# Substitutions in a minibinder against a Pseudoalteromonas DUF1456 domain-containing protein

The target was a DUF1456 domain-containing protein from Pseudoalteromonas.

Target sequence: MTNNDLLFKIHTIFNHTTLEMLEIFALAEQIVTEAQLNAWILKSDEAGSQPCDDKSLETFLNGYIVHKRGPSDKGIPALSIKLNNNIIFTKLKIALNLKAEDLIAHFEIAGLELSKHEISAFFRKPANKHYKKCTSQTLACFMKGVTLKNSTIPKPLQDVRFRTAEQFMI

Starting minibinder: QEEAERKLRIMARLLAYYRKFKKRGKPRRAKIIRAFAEQILEESAEELSNNREYRELIKELREEDEQ

Computed backbone of the complex, before any changes:
Amino acid sequence: MTNNDLLFKIHTIFNHTTLEMLEIFALAEQIVTEAQLNAWILKSDEAGSQPCDDKSLETFLNGYIVHKRGPSDKGIPALSIKLNNNIIFTKLKIALNLKAEDLIAHFEIAGLELSKHEISAFFRKPANKHYKKCTSQTLACFMKGVTLKNSTIPKPLQDVRFRTAEQFMI
Amino acid sequence: QEEAERKLRIMARLLAYYRKFKKRGKPRRAKIIRAFAEQILEESAEELSNNREYRELIKELREEDEQ
């Protein structure tokens, strides 16, 4: 799973418009043009596709946490020296507000049974002897679970009732 | 029409974030959020200049500058 594939999946699974994706970057202090975003969400074999760098993907995920959870007094987390799937998975878990039981259910609907212990191993520090590397296959399985759960329980329409910025923050 | 409603939602959310970042002493983030909101307002002016919610958002943003 490439960085482009992950951006494309967030764009499509959660039905975020390109403008909303640009907003997410802005929340994490990166201004991205629509042309650049469109080049990142194309498949690698499509004309005009450009690879999304790790710094831009991690910036997006930081902004996505703000978008989904609201701003924090702690500010925007520093970017990782080397981005990996464990970091990506952690930020997705935080943004989507998923607990261990939710993660188990997401894997289960995608056809993978994981224990609570196996789930927690992905979120340990790399120096911990129980740390488990999140493979591209594991991350893809999680995103399959996200897709399936989002398609079977549609989000209700709530946004059309807001008149002010304060009402929108509920 | 649906696109206009989505743009209005985004602008309202950006104004809420702008207020929060200003209040919390985060001027760099507030400035970036404000710049993005202004870009959307400019791009939407032809489509939405007569829209009541659009005009109210512009009024609210101007009031933030006066505080």
């Amino acid at each position: 799973m490439t960085n482009n594939d992950l951006l494309f999946k967030i764009h499509t699974i959660f039905n975020h418009t390109t403008l909303e994706m640009l907003e997410i970057f802005a929340l994490a202090e990166q201004i991205v043009t629509e042309a650049q975003l469109n080049a990142w969400i194309l498949k690698s074999d499509e004309a005009g596709s450009q690879p999304c760098d790790d710094k831009s993907l991690e910036t997006f995920l930081n902004g996505y946490i703000v978008h989904k959870r609201g701003p924090s007094d702690k500010g925007i987390p520093a970017l990782s020296i080397k981005l990996n799937n464990n970091i990506i998975f952690t930020k997705l878990k935080i943004a989507l507000n998923l607990k261990a039981e939710d993660l188990i259910a997401h894997f289960e609907i995608a056809g993978l049974e994981l224990s609570k212990h196996e789930i927690s191993a992905f979120f340990r520090k790399p120096a911990n002897k129980h740390y488990k590397k999140c493979t591209s296959q594991t991350l893809a399985c999680f995103m399959k679970g996200v897709t399936l759960k989002n398609s079977t329980i549609p989000k209700p329409l709530q946004d059309v009732r807001f008149r002010t910025a304060e009402q929108f923050m509920i | 029409q649906e696109e206009a409603e989505r743009k209005l939602r985004i602008m309202a959310r950006l104004l809420a974030y702008y207020r929060k970042f200003k209040k919390r002493g985060k001027p760099r983030r507030a400035k970036i959020i404000r710049a993005f909101a202004e870009q959307i307002l400019e791009e939407s002016a032809e489509e939405l200049s007569n829209n009541r919610e659009y005009r109210e958002l512009i009024k609210e943003l101007r009031e933030e500058d006066e505080q």

All structures and binding effects described here were computed, and none was measured in the laboratory.

## R28K+R29S

R28K+R29S was expected to raise affinity greatly over the starting design. In the binder's second helix, R29 had formed a salt bridge with target E29 and lain against G75 and I76. Serine instead hydrogen-bonded to E29 through side chain and backbone, while K28 took over the salt bridge from a previously idle position. Binder K26 also reached the backbone of target D73, and binder F36 met target I31. The substitutions probably cooperated to hold the glutamate, and this variant became the current lead.

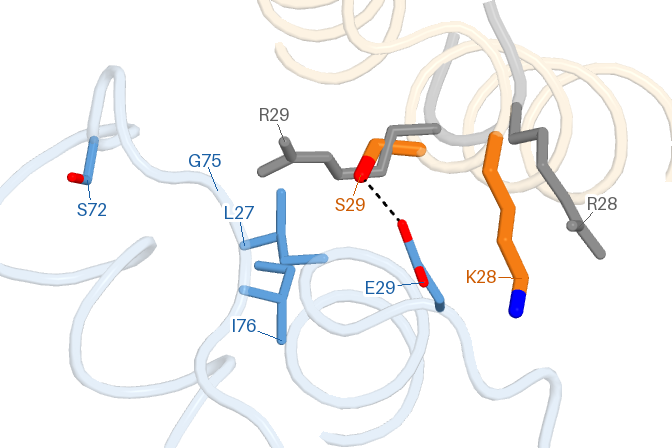
R29S and R28K near target L27, E29, G75 and I76, with old side chains in gray, new ones in orange and target residues in blue. The close-ups each come from a single predicted structure, whose polar contacts are dashed; the text counts only contacts that most of the models share.

## Y17H+R24P

Predicted binding for Y17H+R24P was far weaker than for the current lead. In the first helix, binder Y17 had covered target L27 and P71, while R24 bonded to the P71 backbone and paired with D73. The variant could not be placed reliably. Histidine is more polar than tyrosine, and proline removes the charge and can distort a helix, so either could have been responsible.

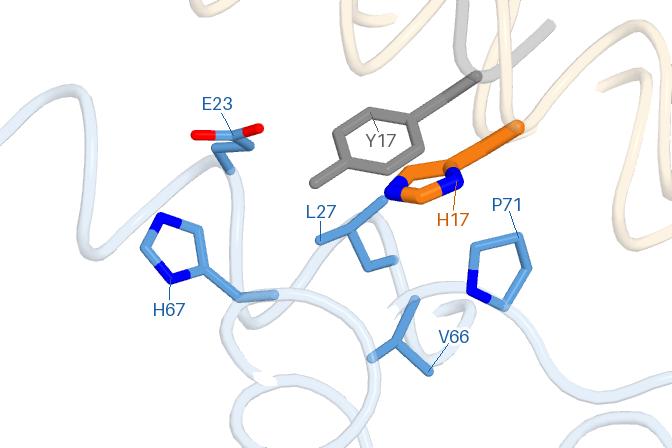
Y17H beside target L27, V66 and P71.

## K26Q+S29L

Binding strength for K26Q+S29L seemed much lower in the prediction. In the binder's loop, Q26 only grazed target G75, giving up lysine's hydrogen bond to the D73 backbone. Binder L29 rested against target L27 and E29 without serine's hydrogen bonds. The added hydrophobic contact apparently could not replace the polar ones.

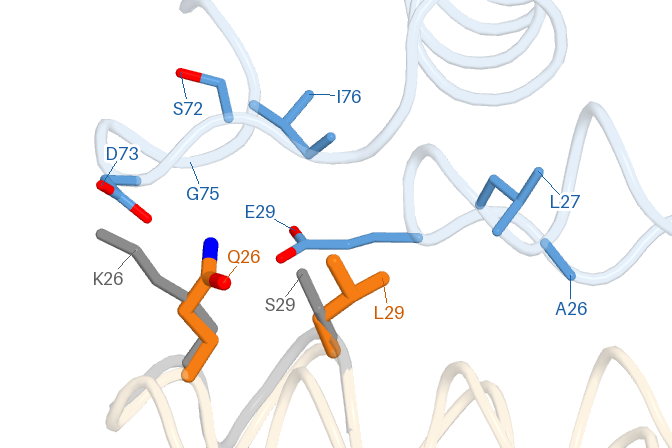
S29L and K26Q near target L27, E29, D73 and G75.

## R24F+I32E

R24F+I32E was expected to lower affinity sharply. Binder F24 lay against target S72 and D73 but could make neither of arginine's polar bonds. In the second helix, I32 had touched target A26, E29 and I31, whereas glutamate kept only E29, a residue of like charge. Binder K28 also lost its salt bridge, so the charge pairing probably suffered on both helices.

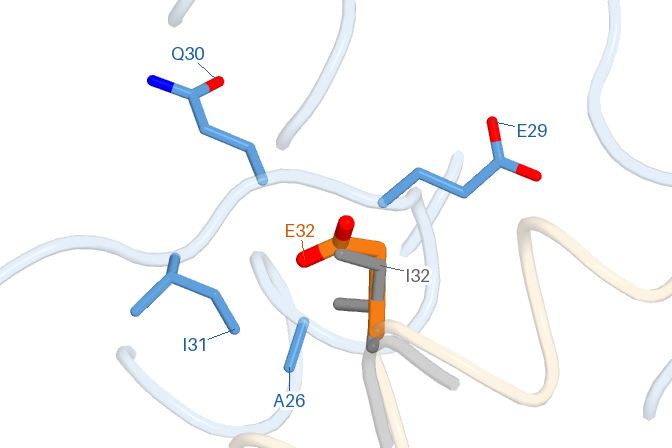
I32E beside target A26, E29 and I31.

## I10A+F36V

The I10A+F36V variant was computed to bind far more weakly than the current lead. Binder I10 had sat against target L19 and E20, and F36 had spanned L22, E23, A26 and I31. No dependable complex emerged. Both substitutions removed hydrophobic bulk facing the same target helix, plausibly leaving too little to seat the binder.

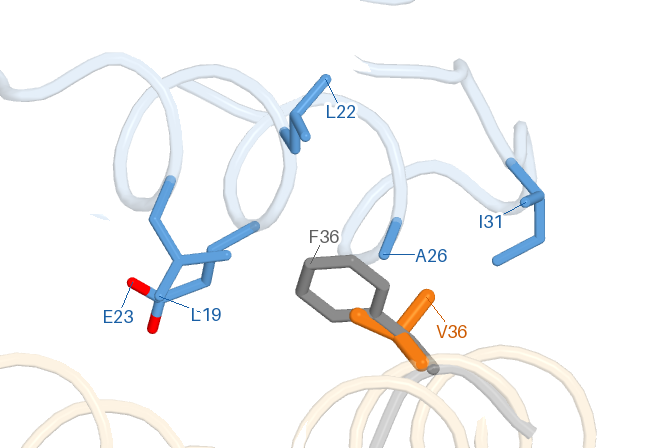
F36V near target L22, E23, A26 and I31, with the variant laid onto the earlier design's pose.

## Y17F+I32A

Modelled binding strength for Y17F+I32A seemed lower than for the current lead. Binder F17 kept target L27 and P71 and added V66, so removing the hydroxyl cost no obvious contact. A32, however, fell short of target A26 and I31, and both the binder's K28 salt bridge and its F36 contact with I31 disappeared. The contacts pointed toward the alanine, though the pair could not prove it.

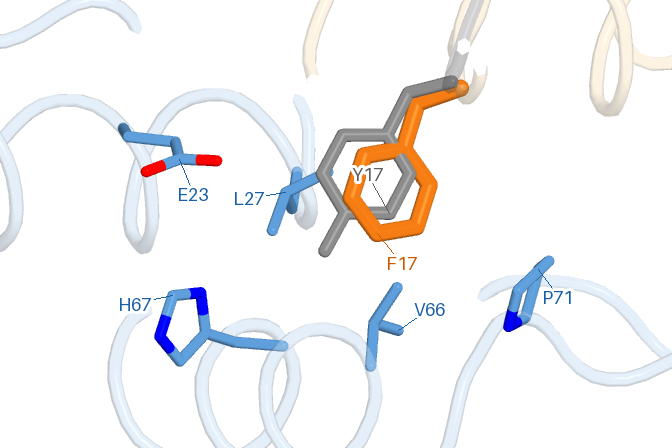
Y17F among target L27, V66 and P71.

## R13Q+I32M

R13Q+I32M was expected to reduce affinity substantially. R13, in the binder's first helix, had formed a salt bridge with target E23, which neutral glutamine cannot reproduce. Methionine kept position 32 hydrophobic but was more flexible than isoleucine. With the binding mode left uncertain, I could not separate the effects of charge and shape.

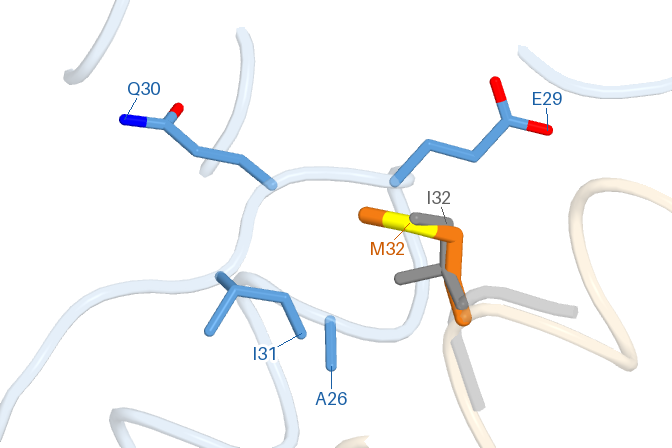
I32M near target A26, E29 and I31.

## R13K+F36L

For R13K+F36L, predicted binding was much weaker than that of the current lead, and no convincing arrangement was found. Both substitutions looked conservative. Yet lysine lacks the reach and forked hydrogen bonding that arginine offered target E23, and leucine lacks the broad ring that covered target L22 and A26. Keeping charge and hydrophobicity was apparently not enough.

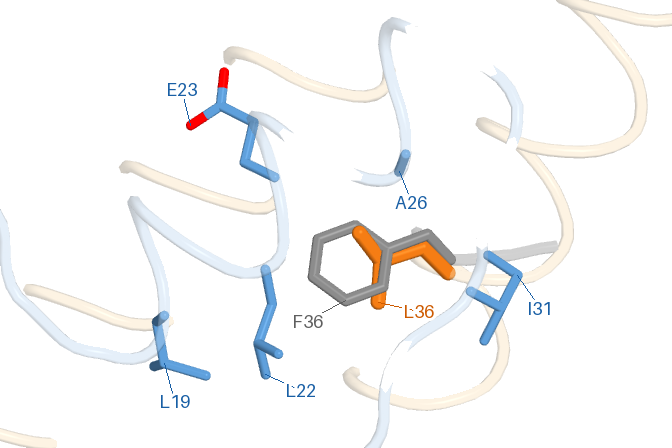
F36L near target L22, E23, A26 and I31.

## L14Y+I40W

Computed binding strength for L14Y+I40W appeared far lower. Binder L14, in the first helix, had leaned on target E23, and I40, in the second, on target L19. Large aromatics may have crowded the interface or the binder's own core, but there was no trustworthy structure in which to check.

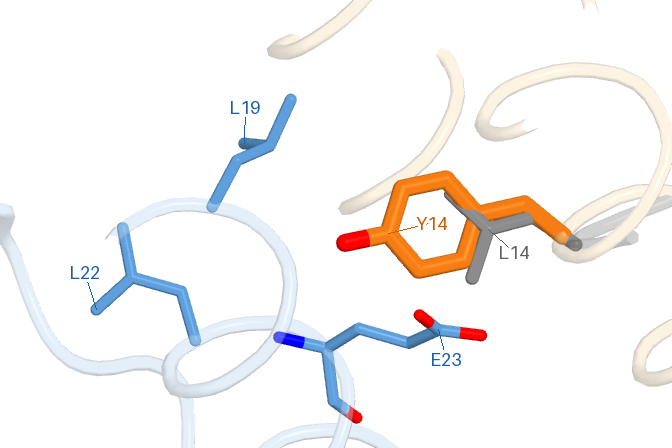
L14Y near target L19, L22 and E23, with the variant laid onto the earlier design's pose.

## K28E+I33L

K28E+I33L was expected to cost a great deal of affinity. Binder E28 hardly touched target E29, which the lysine had held in a salt bridge, while L33 kept isoleucine's contacts with target A26 and L27. The backbone-mediated hydrogen bonds of binder K26 and S29 were also lost. Charge repulsion seemed the likelier cause, although leucine's different branching may have contributed.

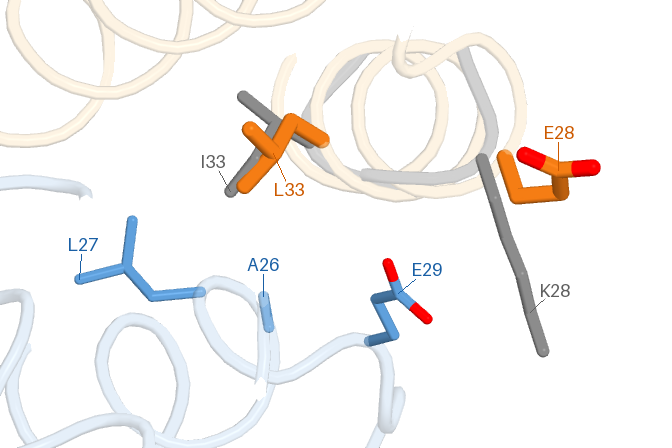
I33L and K28E beside target A26, L27 and E29.

## F21M+K26S

The F21M+K26S variant was predicted to bind more weakly than the current lead. F21, in the binder's first helix, had rested on target P71, which methionine merely brushed, and S26 no longer reached target D73. Binder Y17 picked up target V66, but S29 lost its backbone hydrogen bond. Aromatic rings sit well on proline, and the hold on this target loop probably loosened.

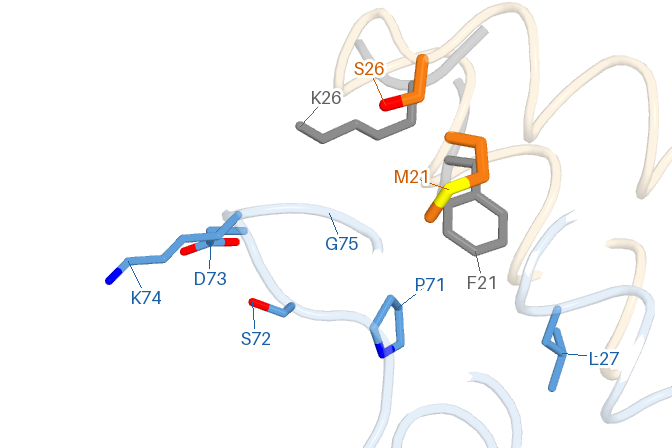
K26S and F21M near target P71, D73 and G75.

## R6E+Y17K

Binding strength for R6E+Y17K seemed far lower in the calculation, which gave no settled orientation. R6E reversed the charge where the binder's first helix touched target T17. Y17K replaced the ring on target L27 and P71 with a flexible, charged chain. That looked a poor match for a hydrophobic patch, though this step alone could not assign the loss.

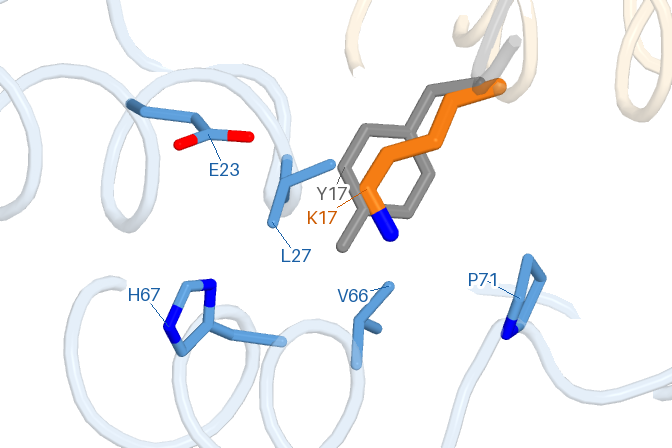
Y17K near target L27, V66 and P71.

## R13T+R24V

R13T+R24V was expected to weaken binding severely, and the binder's position became uncertain. The substitutions removed the charges that had paired with target E23 and D73. Threonine and valine are also branched close to the backbone and less comfortable in a helix, which may have compounded the loss.

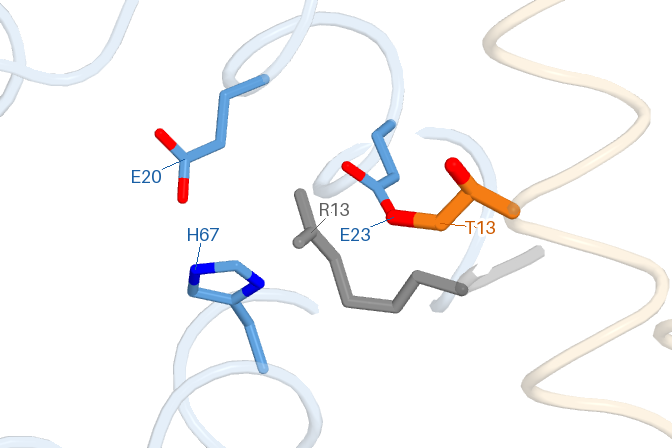
R13T near target E20, E23 and H67.

## R6K+R13F

With R6K+R13F, predicted binding was again far weaker than that of the current lead, with no credible docking. K6 preserved the charge near target T17, whereas F13 offered target E23 an uncharged ring. Every variant lacking binder R13 had now lost its defined placement, implicating that arginine, although it was never changed alone.

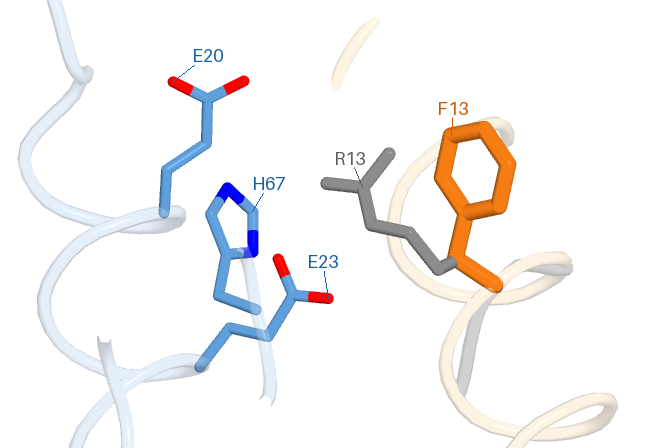
R13F near target E20, E23 and H67, with the variant laid onto the earlier design's pose.

## R6E+A35Q

Modelled binding strength for R6E+A35Q seemed higher than for the current lead. Binder E6 kept arginine's contact with target T17 and added a hydrogen bond to it, despite lying near the like-charged E20. In the second helix, Q35 just reached target I31, where alanine had made no steady contact. The hydrogen bond may explain the gain, and tolerance of E6 here cast suspicion on Y17K in the earlier pair. Both substitutions were carried forward.

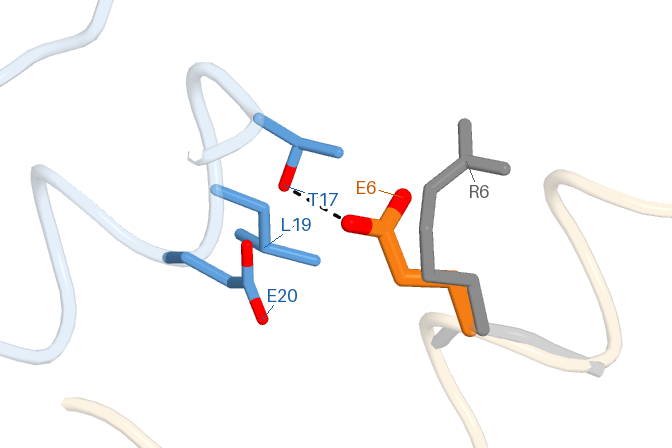
R6E beside target T17, L19 and E20, with the old binder laid onto the new pose.

## A16Y+I40F

A16Y+I40F was expected to lower affinity markedly. In the binder's first helix, A16 had stood clear of the target, and tyrosine only skimmed target P71. F40 met target L19 as isoleucine had. Binder K7 also gained L19, while I32 lost target A26. These modest shifts did not explain so large a drop.

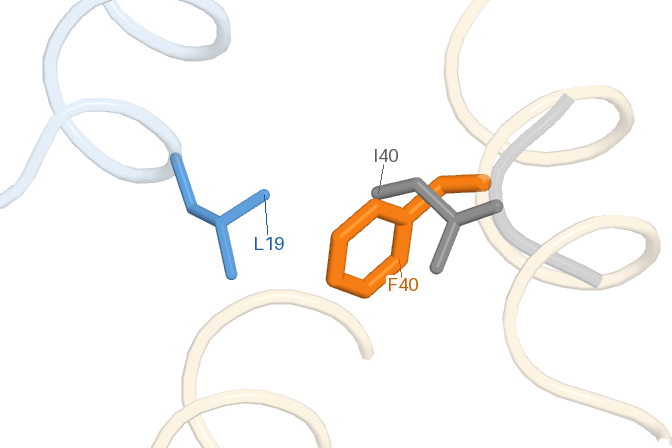
I40F beside target L19.

## Y17F+R24K

The Y17F+R24K variant was predicted to bind more strongly than the current lead. Binder F17 again added target V66 to L27 and P71, while K24 kept the P71 contact and the D73 salt bridge and added S72. Binder F21 extended to target V66 and I76, and I10 to E23, though I32 and I33 left target A26. Fuller hydrophobic packing around P71 probably helped, but neither substitution was isolated. The result also suggested that I32A had caused the earlier loss alongside Y17F. This variant became the lead.

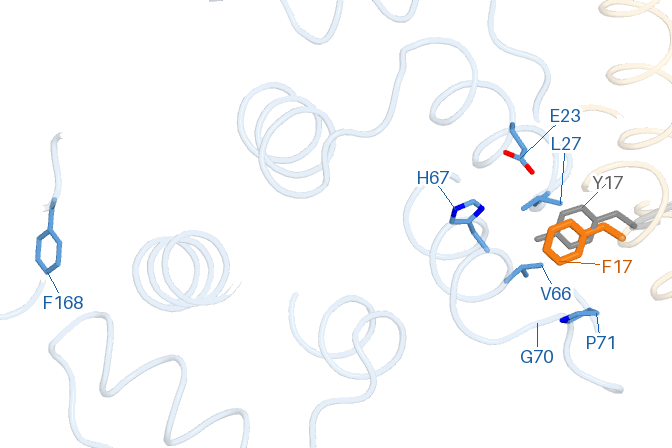
Y17F among target L27, V66, G70 and P71.

## The final design

The best design overall combined R6E+Y17F+R24K+R28K+R29S+A35Q. It was predicted to bind far more strongly than the starting design, with a confidently modelled interface.

Final minibinder: QEEAEEKLRIMARLLAFYRKFKKKGKPKSAKIIRQFAEQILEESAEELSNNREYRELIKELREEDEQ

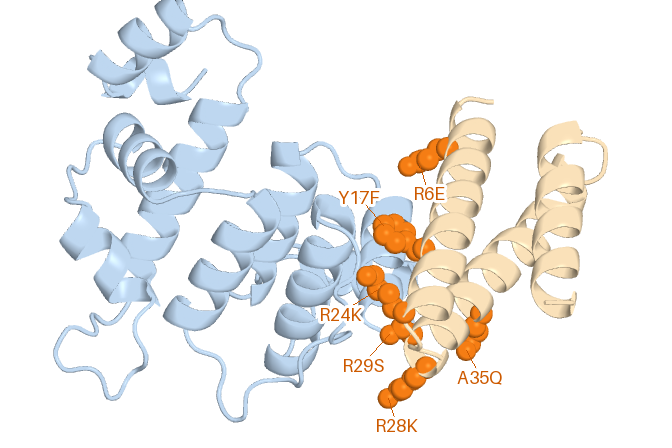
The final complex, with the target in pale blue, the binder in pale orange and side chains that differ from the start as orange spheres.

## What this target wants from a binder

The predictions favored hydrophobic packing bordered by positive charges facing the target's acidic residues. Because substitutions always came in pairs, the preferences at single positions remain inferences.

Along the target helix, they favored binder R13 against E20 and E23, with I10, L14, F36 and I40 covering the stretch from L19 to A26. Binder I32 and I33 extended that packing to target I31 and L27. At the edge, binder E6 supplied a hydrogen bond to target T17.

Around target P71 and V66, they favored aromatic rings at binder positions 17 and 21. Target D73 was best served by a positive side chain at binder position 24, with K26 reaching its backbone. For target E29, the favored arrangement was binder K28 for the salt bridge beside a small, hydrogen-bonding S29.

The predictions argued against replacing binder R13, even with lysine, and against acids at positions 28 or 32. They also disfavored shrinking I10, I32 or F36, putting large aromatics at 14 or 40, placing histidine or lysine at 17, and giving up the charge at 24 or 26.